Reading a nanobody interface one substitution at a time

The target here is a DUF4406 domain-containing protein from Methanobrevibacter sp.; the sequence shown may be just one domain of it. The binder is a nanobody, a single antibody domain that reaches its target mainly through three loops, CDR1, CDR2 and CDR3. Residues are numbered sequentially along each chain as shown, not by an antibody scheme.

Target sequence: MSKLKIMLSRPMKGKTKTEIDKDTNEMANLIFDYYGEATYDIMSSIVEDHTEKSELECFSESIFFMSQADMLAMGHGWENSRGCKLEHEIAKAYNVPIIYLDDIKKELCE

Starting design: QVQLVESGGGLVQVGGSLRLSCVVSGSVSNILIAGWYRQAPGKRREMVADILSDGSTAYAGSVKGRFTISRDNAKKTSYLQMNNVKPEDTGVYYCRLLDRYEYWGQGTQVTVSS

In silico complex, binder last:
């Protein structure tokens, strides 16, 4: 049985590596709580200290990941992030399913 | 190929201690988050402890003060020190690694007996 491949989209600009890691962990935990058993694989961009990649090169890697993903998961604050908004627009245009983790979090807290 | 191998599980008496280890084999570029989860019979798998790349930790309320997560990046190993164990700690313990991808171990059984 193939696992569902879920790409994470979360704001990274202006955030430290620690802040990004905390956001990533929260997203992963919400996905785990929502789907339950390990029926998915998470795909995320890694913040690397040594990278010389331009912003556009980093975005091209995100598009590559999205092309292999079954769905895109939008993290908290995505609406105010240029990168997340662009990823969201591409997902809509190419019919990649989208879930919104703020909504999932609200659902799980009921 | 990345594989996570848990060890250290087994039978432990109430109030006792046990140390779980998770060794990563294979090539990973960065280790963002290492964690331990557990699943009791008839229950959903739950988070026990996480340790981030900067060493900061988070714990489930039920284990706080009794369990300690740590990591040795040179050995690509994470540890869960379980002290003062209780019957409700019985279950299968899974290590999780979040790098570019999420990885899970196969689990190790911990049984707390009186």
């Amino acid at each position: 049985m193939s696992k569902l491949k879920i790409m994470l989209s979360r704001p990274m600009k202006g955030k430290t590596k620690t802040e990004i890691d905390k956001d990533t962990n929260e997203m992963a935990n919400l996905i785990f709580d929502y789907y339950g058993e390990a029926t998915y694989d998470i795909m995320s961009s890694i913040v690397e200290d040594h990278t010389e990649k331009s912003e556009l090169e980093c975005f091209s890697e995100s598009i590559f990941f999205m092309s292999q993903a079954d769905m895109l998961a939008m993290g908290h604050g995505w609406e105010n992030s240029r990168g997340c908004k662009l990823e969201h627009e591409i997902a809509k245009a190419y019919n990649v399913p989208i879930i919104y983790l703020d909504d999932i979090k609200k659902e799980l807290c009921e | 190929q990345v594989q996570l191998v848990e060890s250290g599980g087994g039978l432990v008496q109430v109030g006792g201690s046990l140390r779980l280890s998770c060794v990563v084999s294979g090539s990973v570029s960065n280790i963002l988050i290492a964690g331990w989860y557990r699943q009791a019979p008839g229950k959903r798998r739950e988070m026990v402890a996480d340790i981030l790349s900067d060493g900061s930790t988070a714990y489930a309320g039920s284990v706080k003060g009794r369990f300690t997560i740590s990591r040795d990046n040179a050995k690509k190993t994470s540890y869960l020190q379980m002290n003062n164990v209780k019957p409700e700690d019985t279950g299968v313990y899974y290590c999780r690694l979040l790098d570019r991808y999420e990885y899970w171990g196969q689990g190790t059984q911990v049984t707390v007996s009186s």

The starting nanobody sits across a helical face of the target and the edge of a neighbouring strand. From CDR1, Ile33 packs against target residues Asp21, Thr24 and Asn25. In CDR2, Asp50, Ser53 and Asp54 hydrogen-bond to Asn25, Asp21 and Thr18. CDR3 runs beside the strand, where Arg100 and Glu102 pair backbone to backbone with Ser44 and Ile42. Framework residues Tyr37, Arg45 and Trp104 rest on Phe32.

Every structure and every outcome below is computed: the verdicts come from a structure prediction model's view of the interface, and no experiment has tested them. Each round changes the reference, meaning the best design so far, and a variant replaces it only if it is predicted to bind better.

Q: In CDR2, the binder's Asp54 hydrogen-bonds to Thr18 and packs on it. In CDR3, Tyr101 packs on Met43. True or false: the Asp54Gly/Tyr101Phe variant is predicted to outperform the reference.

A: False, it is predicted to underperform, and the reference stays. The model finds no reliable placement for either new residue. Glycine has no side chain to replace aspartate's polar contact, while phenylalanine keeps the ring and loses only the hydroxyl. The round can't say which change matters more.

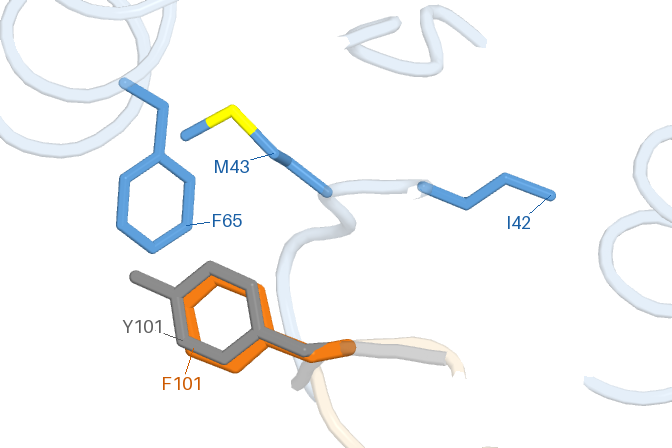
Tyr101Phe laid onto the earlier design's pose, near Ile42, Met43 and Phe65; old side chain gray, new one orange, target residues blue. Each close-up shows one of several predicted models, with close polar atoms joined by dashes; the description keeps to bonds found in a majority of the models.

Q: Ser53 in CDR2 hydrogen-bonds to Asp21, and Leu98 in CDR3 packs on Thr24. After Ser53Tyr/Leu98Phe, how well is this binder expected to bind?

A: Probably less well than before, so the reference is unchanged. Neither aromatic residue gets a trustworthy position. Both are much larger than what they replace, and crowding is a plausible cause, though the two effects can't be separated.

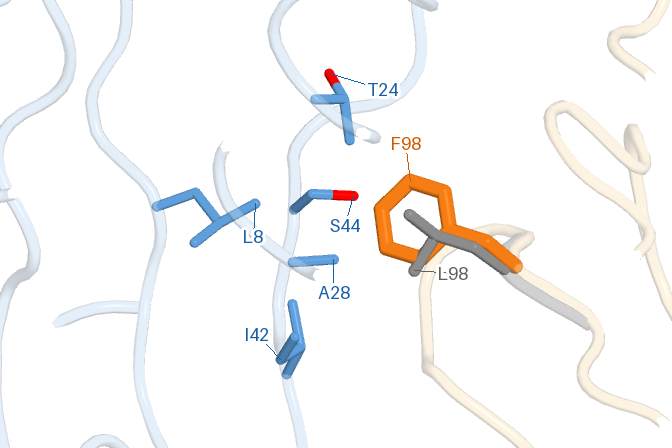
Leu98Phe laid onto the earlier design's pose, with Leu8, Thr24, Ala28, Ile42 and Ser44 of the target.

Q: Asn30 in CDR1 only just reaches Glu48. Arg100 in CDR3 pairs with Ser44 through its backbone and packs on Ile46 and Phe65. I'm tempted to drop Asn30Arg/Arg100Lys from the panel. Would that mean missing a predicted improvement?

A: No, drop it; predicted binding declines and the reference holds. The new contacts are unresolved. Lysine keeps the positive charge at 100 but lacks arginine's broad, flat end, which may weaken the packing there. How much Arg30 contributes is unknown.

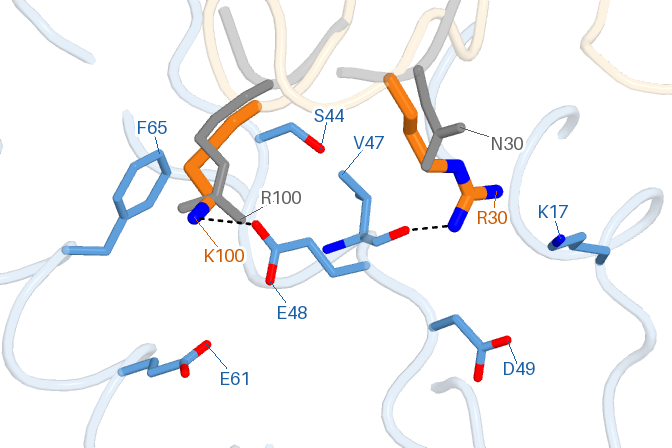
Asn30Arg and Arg100Lys, with Lys17, Ser44, Val47, Glu48, Asp49, Glu61 and Phe65 of the target.

Q: Ile33 in CDR1 packs on Asp21, Thr24 and Asn25, while Asp99 in CDR3 makes only marginal contact with Ser44 and Ile46. Up, down or flat: predicted binding after Ile33Trp/Asp99Tyr?

A: Up, and by a large margin; this variant becomes the reference. Trp33 packs on Asp21, Asn25 and Ala28, and its backbone hydrogen-bonds to Asp21. Tyr99 packs on Ile46 and hydrogen-bonds to Glu48. Two larger aromatic side chains probably cover more of the target, but the pair shares the credit. Arg96 gives up its hydrogen bond to Asn25 along the way.

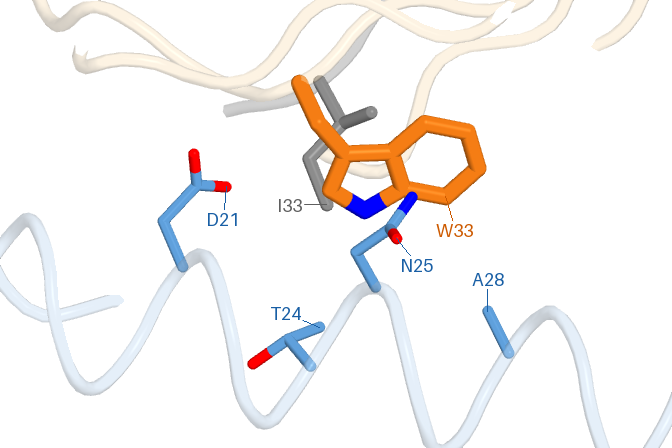
Ile33Trp, with Asp21, Thr24, Asn25 and Ala28 of the target.

Q: Next to Trp33 in CDR1, Leu32 merely grazes Asp21. Where is the Leu32Asn variant predicted to land relative to the reference?

A: Far below it, so Leu32 stays for now. The model offers no dependable contacts for Asn32, and a leucine that touched so little doesn't explain so large a drop. The cause remains open.

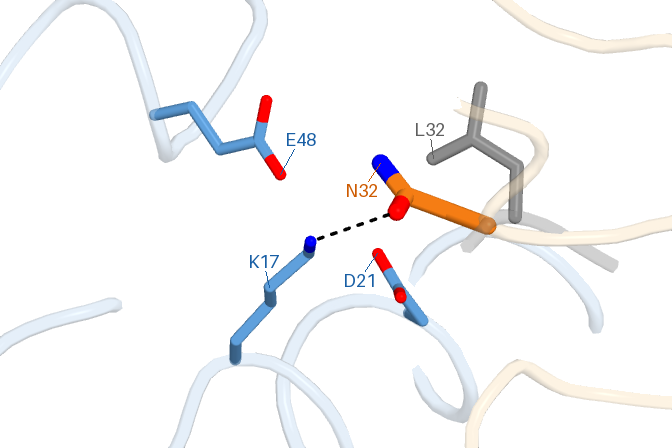
Leu32Asn, with Lys17, Asp21 and Glu48 of the target.

Q: Asp50 in CDR2 now hydrogen-bonds to both Asn25 and Asn29. Glu102 in CDR3 pairs with Ile42 through its backbone and packs on it, though its negative charge lies close to that of Asp41. Answer with up, down or flat: how is Asp50Lys/Glu102Leu predicted to affect binding?

A: Down, steeply, and the reference survives. Neither replacement settles into a clear position. Lysine reverses the charge at 50, which probably disrupts the polar contacts with the two asparagines. Removing the like charge near Asp41 doesn't rescue the pair.

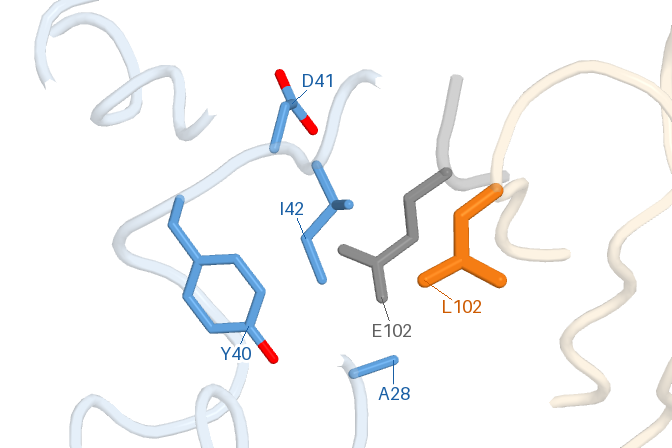
Glu102Leu laid onto the earlier design's pose, with Ala28, Tyr40, Asp41 and Ile42 of the target.

Q: In the current reference, the side chain of Arg96 in CDR3 hydrogen-bonds to the backbone of Ala28, and Arg96 also hydrogen-bonds to Asn29 and Tyr40 and packs on Phe32. True or false: the Arg96Tyr variant is predicted to outperform the reference.

A: False; it is predicted to fall far short, and Arg96 is kept. This is a single substitution, so the loss belongs to it. Tyrosine is uncharged and has fewer polar groups, so it probably can't sustain the same set of hydrogen bonds, although its own pose is uncertain.

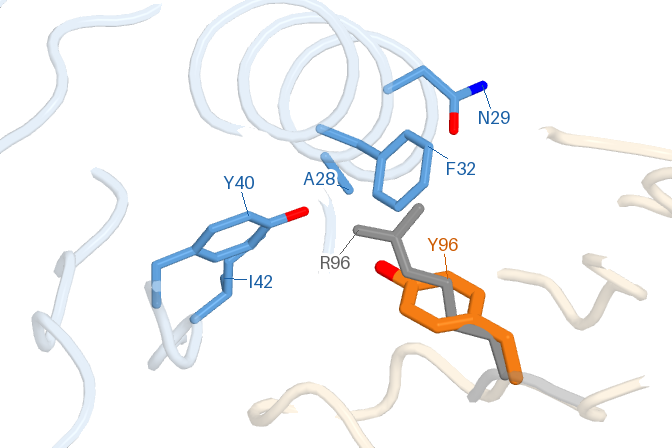
Arg96Tyr laid onto the earlier design's pose, with Ala28, Asn29, Phe32, Tyr40 and Ile42 of the target.

Q: Leu52 in CDR2 packs on Lys22 and Asn25; Leu98 in CDR3 packs on Thr24 and Ile42. After Leu52Phe/Leu98Met, how well is this binder expected to bind?

A: Probably less well than before, and the reference carries on. Here the contacts are visible: Phe52 adds Asp21, Met98 adds Ser44, and Ser56 gains a hydrogen bond to Lys22. Elsewhere, Asp50 loses its hydrogen bond to Asn29, and Arg96 loses its contacts with Phe32 and Tyr40. Those losses may outweigh the extra packing.

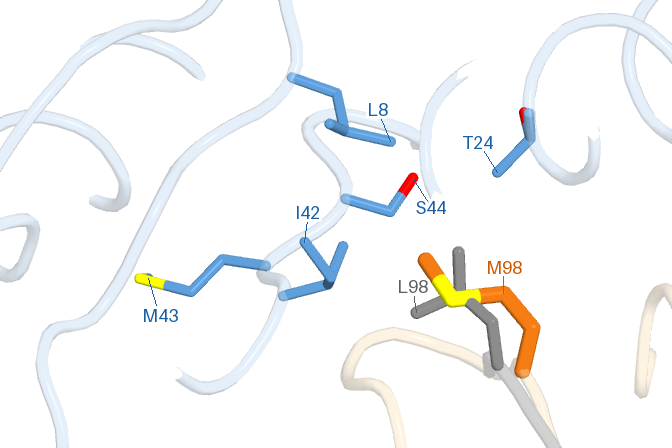
Leu98Met, with Leu8, Thr24, Ile42, Met43 and Ser44 of the target.

Q: Trp33 packs on Asp21, Asn25 and Ala28. Arg100 now adds a salt bridge with Asp49 to its packing on Ile46 and its backbone pairing with Ser44. I'm tempted to drop Trp33Ile/Arg100Leu from the panel. Would that mean missing a predicted improvement?

A: No, drop it; predicted binding falls sharply and the reference remains. The new side chains can't be placed with confidence. Leucine cannot form a salt bridge, and isoleucine is smaller than tryptophan, so either change could contribute.

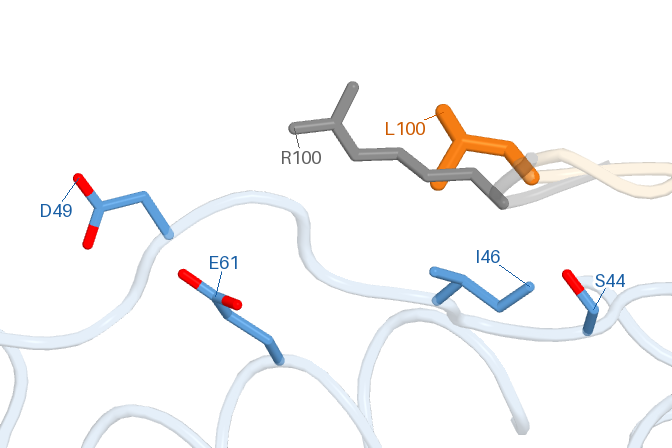
Arg100Leu, with Ser44, Ile46, Asp49 and Glu61 of the target.

Q: Now Trp33 changes alone, giving up the same packing and its backbone hydrogen bond to Asp21 for whatever asparagine can offer. Up, down or flat: predicted binding after Trp33Asn?

A: Down, by a wide margin, so Trp33 stays. With no other substitution involved, the drop is tied to this position. The likely reason is that a small polar side chain can't replace a large aromatic surface; the model gives Asn33 no convincing pose.

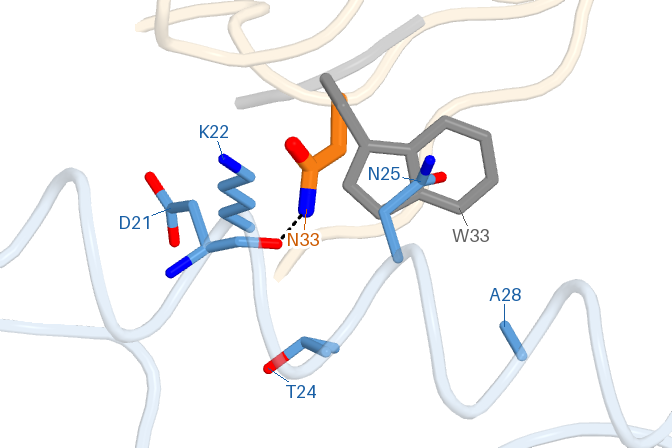
Trp33Asn, with Asp21, Lys22, Thr24, Asn25 and Ala28 of the target.

Q: Two CDR1 neighbours change together: Leu32, which barely meets Asp21, and Trp33, with its packing on the helix. Where is the Leu32Lys/Trp33His variant predicted to land relative to the reference?

A: Far below it, and the reference is untouched. Neither new residue has a well-defined contact. Histidine is aromatic but smaller than tryptophan, which may cost packing; the share due to Lys32 can't be isolated.

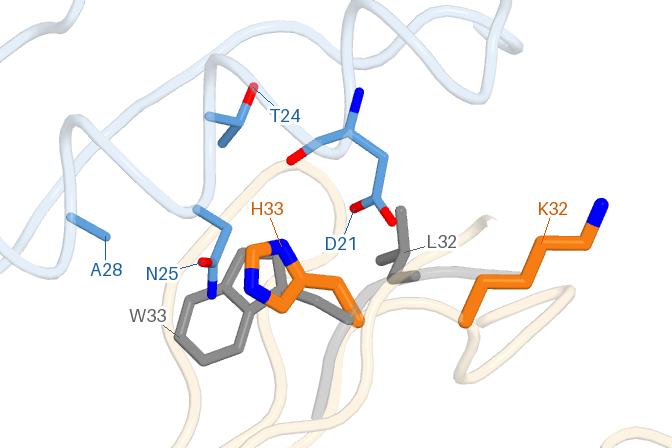
Leu32Lys and Trp33His laid onto the earlier design's pose, with Asp21, Thr24, Asn25 and Ala28 of the target.

Q: In CDR2, Asp50 hydrogen-bonds to Asn25 and Asn29, and Leu52 packs on Lys22 and Asn25. Answer with up, down or flat: how is Asp50Gly/Leu52Tyr predicted to affect binding?

A: Down, and heavily; the reference stands. The variant's contacts are unclear. Glycine has no side chain with which to keep aspartate's hydrogen bonds, a probable part of the loss, while the role of Tyr52 stays hidden.

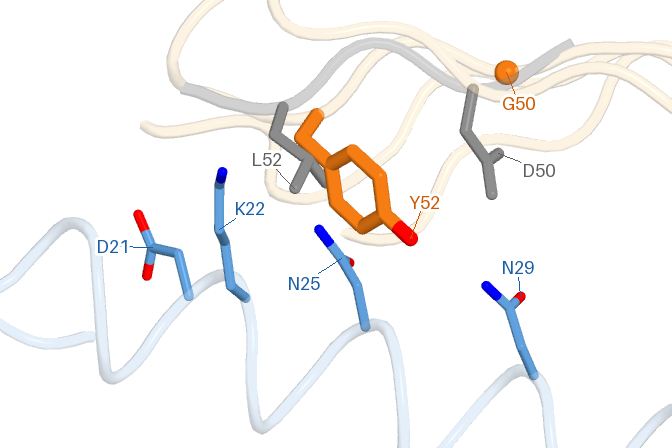
Asp50Gly and Leu52Tyr, with Asp21, Lys22, Asn25 and Asn29 of the target.

Q: Leu32, still only brushing Asp21, changes on its own once more. True or false: the Leu32Gln variant is predicted to outperform the reference.

A: True, it is predicted to outperform it, and it becomes the new reference. Gln32 packs on Asp21 and Ile46. Trp33 gains a hydrogen bond to Thr24, and the side chain of Glu102 gains one to the backbone of Ile42, while Ser29 and Ser53 lose theirs to Glu48 and Asp21. Glutamine is longer than asparagine, which may be why it finds contacts here.

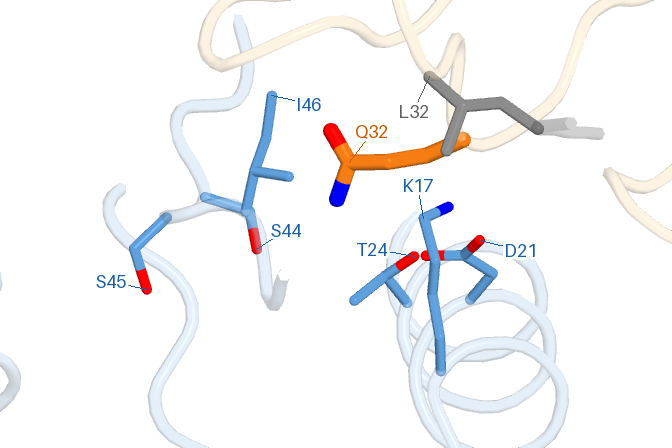
Leu32Gln, with Lys17, Asp21, Thr24, Ser44, Ser45 and Ile46 of the target.

Q: Ala34 in CDR1 has no steady contact with the target; Leu52 packs on Lys22 and Asn25. After Ala34Met/Leu52Arg, how well is this binder expected to bind?

A: Probably much less well than before, so the reference is retained. The whole pose shifts, and neither Met34 nor Arg52 makes a steady contact. Asn30 loses its packing on Lys17, and Gln32 and Tyr99 lose theirs on Ile46. The contacts show what is lost, but not which substitution causes it.

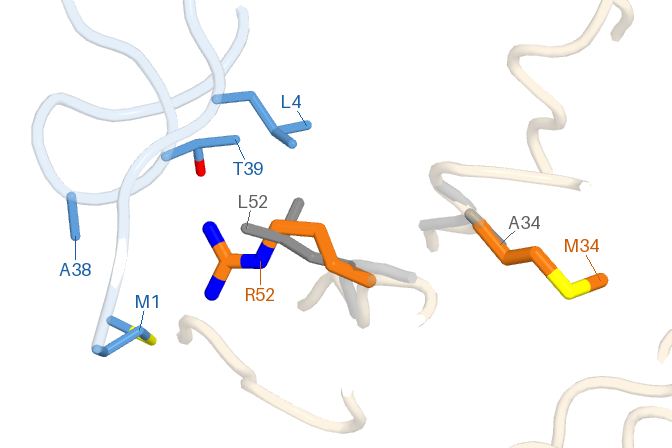
Ala34Met and Leu52Arg, with the old binder laid onto the new pose, near Met1, Leu4, Ala38 and Thr39 of the target.

Q: Here Leu52, with its packing on Lys22 and Asn25, becomes arginine without any partner. I'm tempted to drop Leu52Arg from the panel. Would that mean missing a predicted improvement?

A: No, drop it; predicted binding declines strongly, and Leu52 remains in the reference. Arg52 has no confident placement, so the contacts leave the result unexplained.

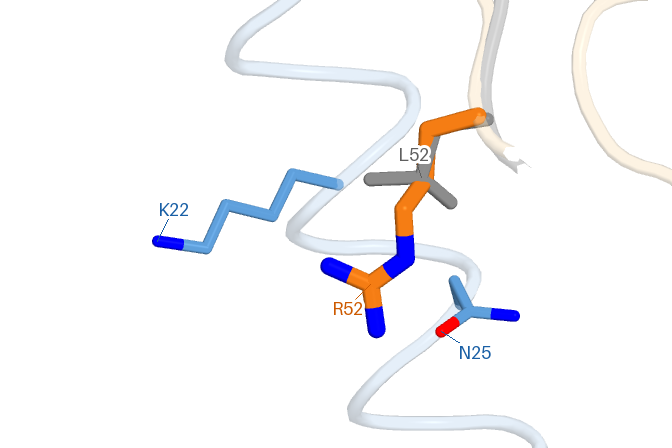
Leu52Arg laid onto the earlier design's pose, with Lys22 and Asn25 of the target.

Q: Leu52Arg returns, this time alongside a change at Ala58, a CDR2 residue with no steady target contact. Up, down or flat: predicted binding after Leu52Arg/Ala58Asn?

A: Up, and the variant becomes the reference. Arg52 keeps the packing on Lys22 and Asn25 and adds a hydrogen bond to Asn25. Gln32 hydrogen-bonds through its side chain to the backbone of Ser45, and Asp54 forms a salt bridge with Lys22. Since Arg52 alone is predicted to do badly, the gain depends on the pairing. Asn58 itself scarcely meets Asn29, so how it helps is unclear.

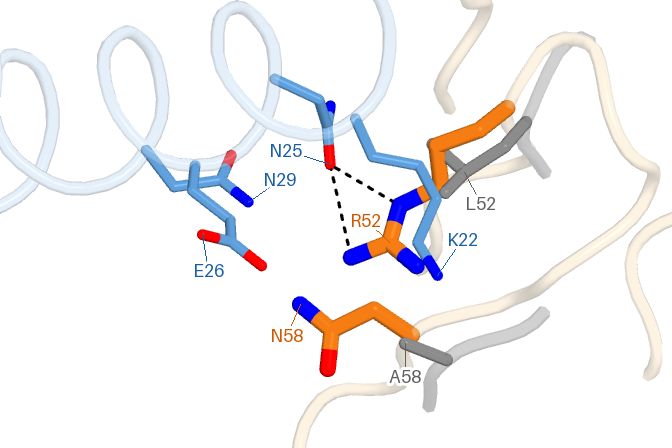
Leu52Arg and Ala58Asn, with Lys22, Asn25, Glu26 and Asn29 of the target.

Q: Asp54 now packs on Thr18 and holds the salt bridge with Lys22. Tyr101 packs on Met43, Phe65 and Gln68 and hydrogen-bonds to Gln68. Where is the Asp54Ser/Tyr101Asp variant predicted to land relative to the reference?

A: Far below it, so the reference is kept. The model can't settle either new residue. Serine has no charge for a salt bridge, and a small, charged aspartate is probably a poor substitute for tyrosine beside Met43 and Phe65. The two losses can't be told apart.

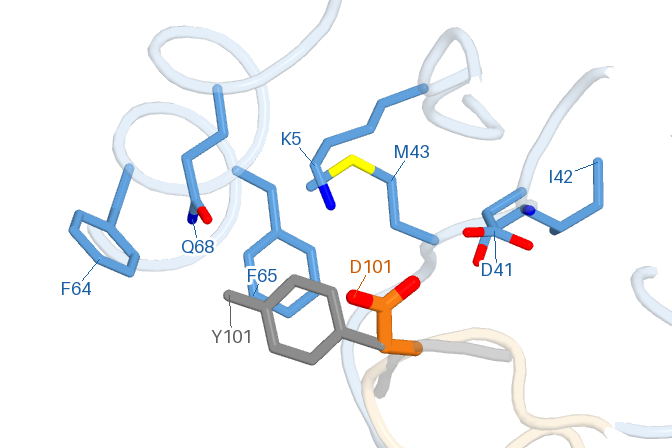
Tyr101Asp laid onto the earlier design's pose, with Lys5, Asp41, Ile42, Met43, Phe64, Phe65 and Gln68 of the target.

The overall best is therefore the Leu52Arg/Ala58Asn variant, which also carries Ile33Trp, Asp99Tyr and Leu32Gln from earlier rounds. It is predicted to bind far better than the starting design.

Final design: QVQLVESGGGLVQVGGSLRLSCVVSGSVSNIQWAGWYRQAPGKRREMVADIRSDGSTNYAGSVKGRFTISRDNAKKTSYLQMNNVKPEDTGVYYCRLLYRYEYWGQGTQVTVSS

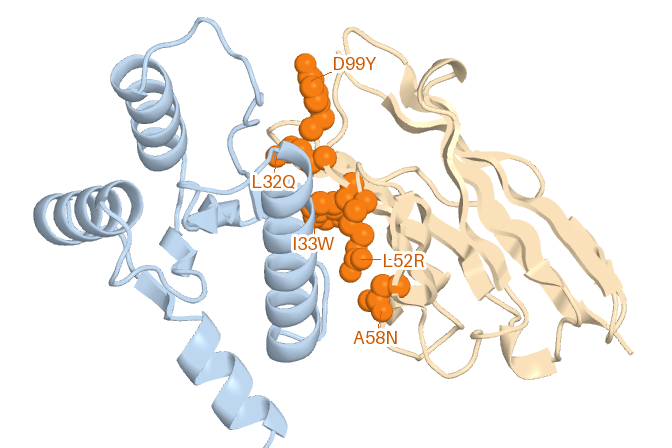
The whole final complex, target pale blue and binder pale orange, with side chains that differ from the start as orange spheres.

So what does this target want from a binder? On its helical face, around Thr24, Asn25 and Ala28, the predictions favor a large aromatic at position 33. Tryptophan arrives together with Tyr99, but losing it alone is costly, and isoleucine and histidine fare no better in combined changes. Beside it, position 32 favors glutamine; asparagine fails alone, and lysine fails in company.

CDR2 meets a polar patch. Keeping aspartate at 50, facing Asn25 and Asn29, and at 54, near Thr18 and Lys22, looks wise, since every variant that replaces either one is predicted to lose, though always alongside another change. Arginine at 52 is favored only with Asn58, so it shouldn't be borrowed by itself.

Along the strand and its loop, the predictions favor Tyr101 against Met43, Phe65 and Gln68, and Arg100 over Ile46 and Phe65, with Tyr99 near Ile46. Arg96 also deserves protection: replacing it alone is predicted to be costly, even though its contacts shift between references. The changes to avoid are a lost or reversed charge at 50, a small side chain at 33, and an acidic one at 101, with the caution that the evidence at 50 and 101 comes only from paired substitutions.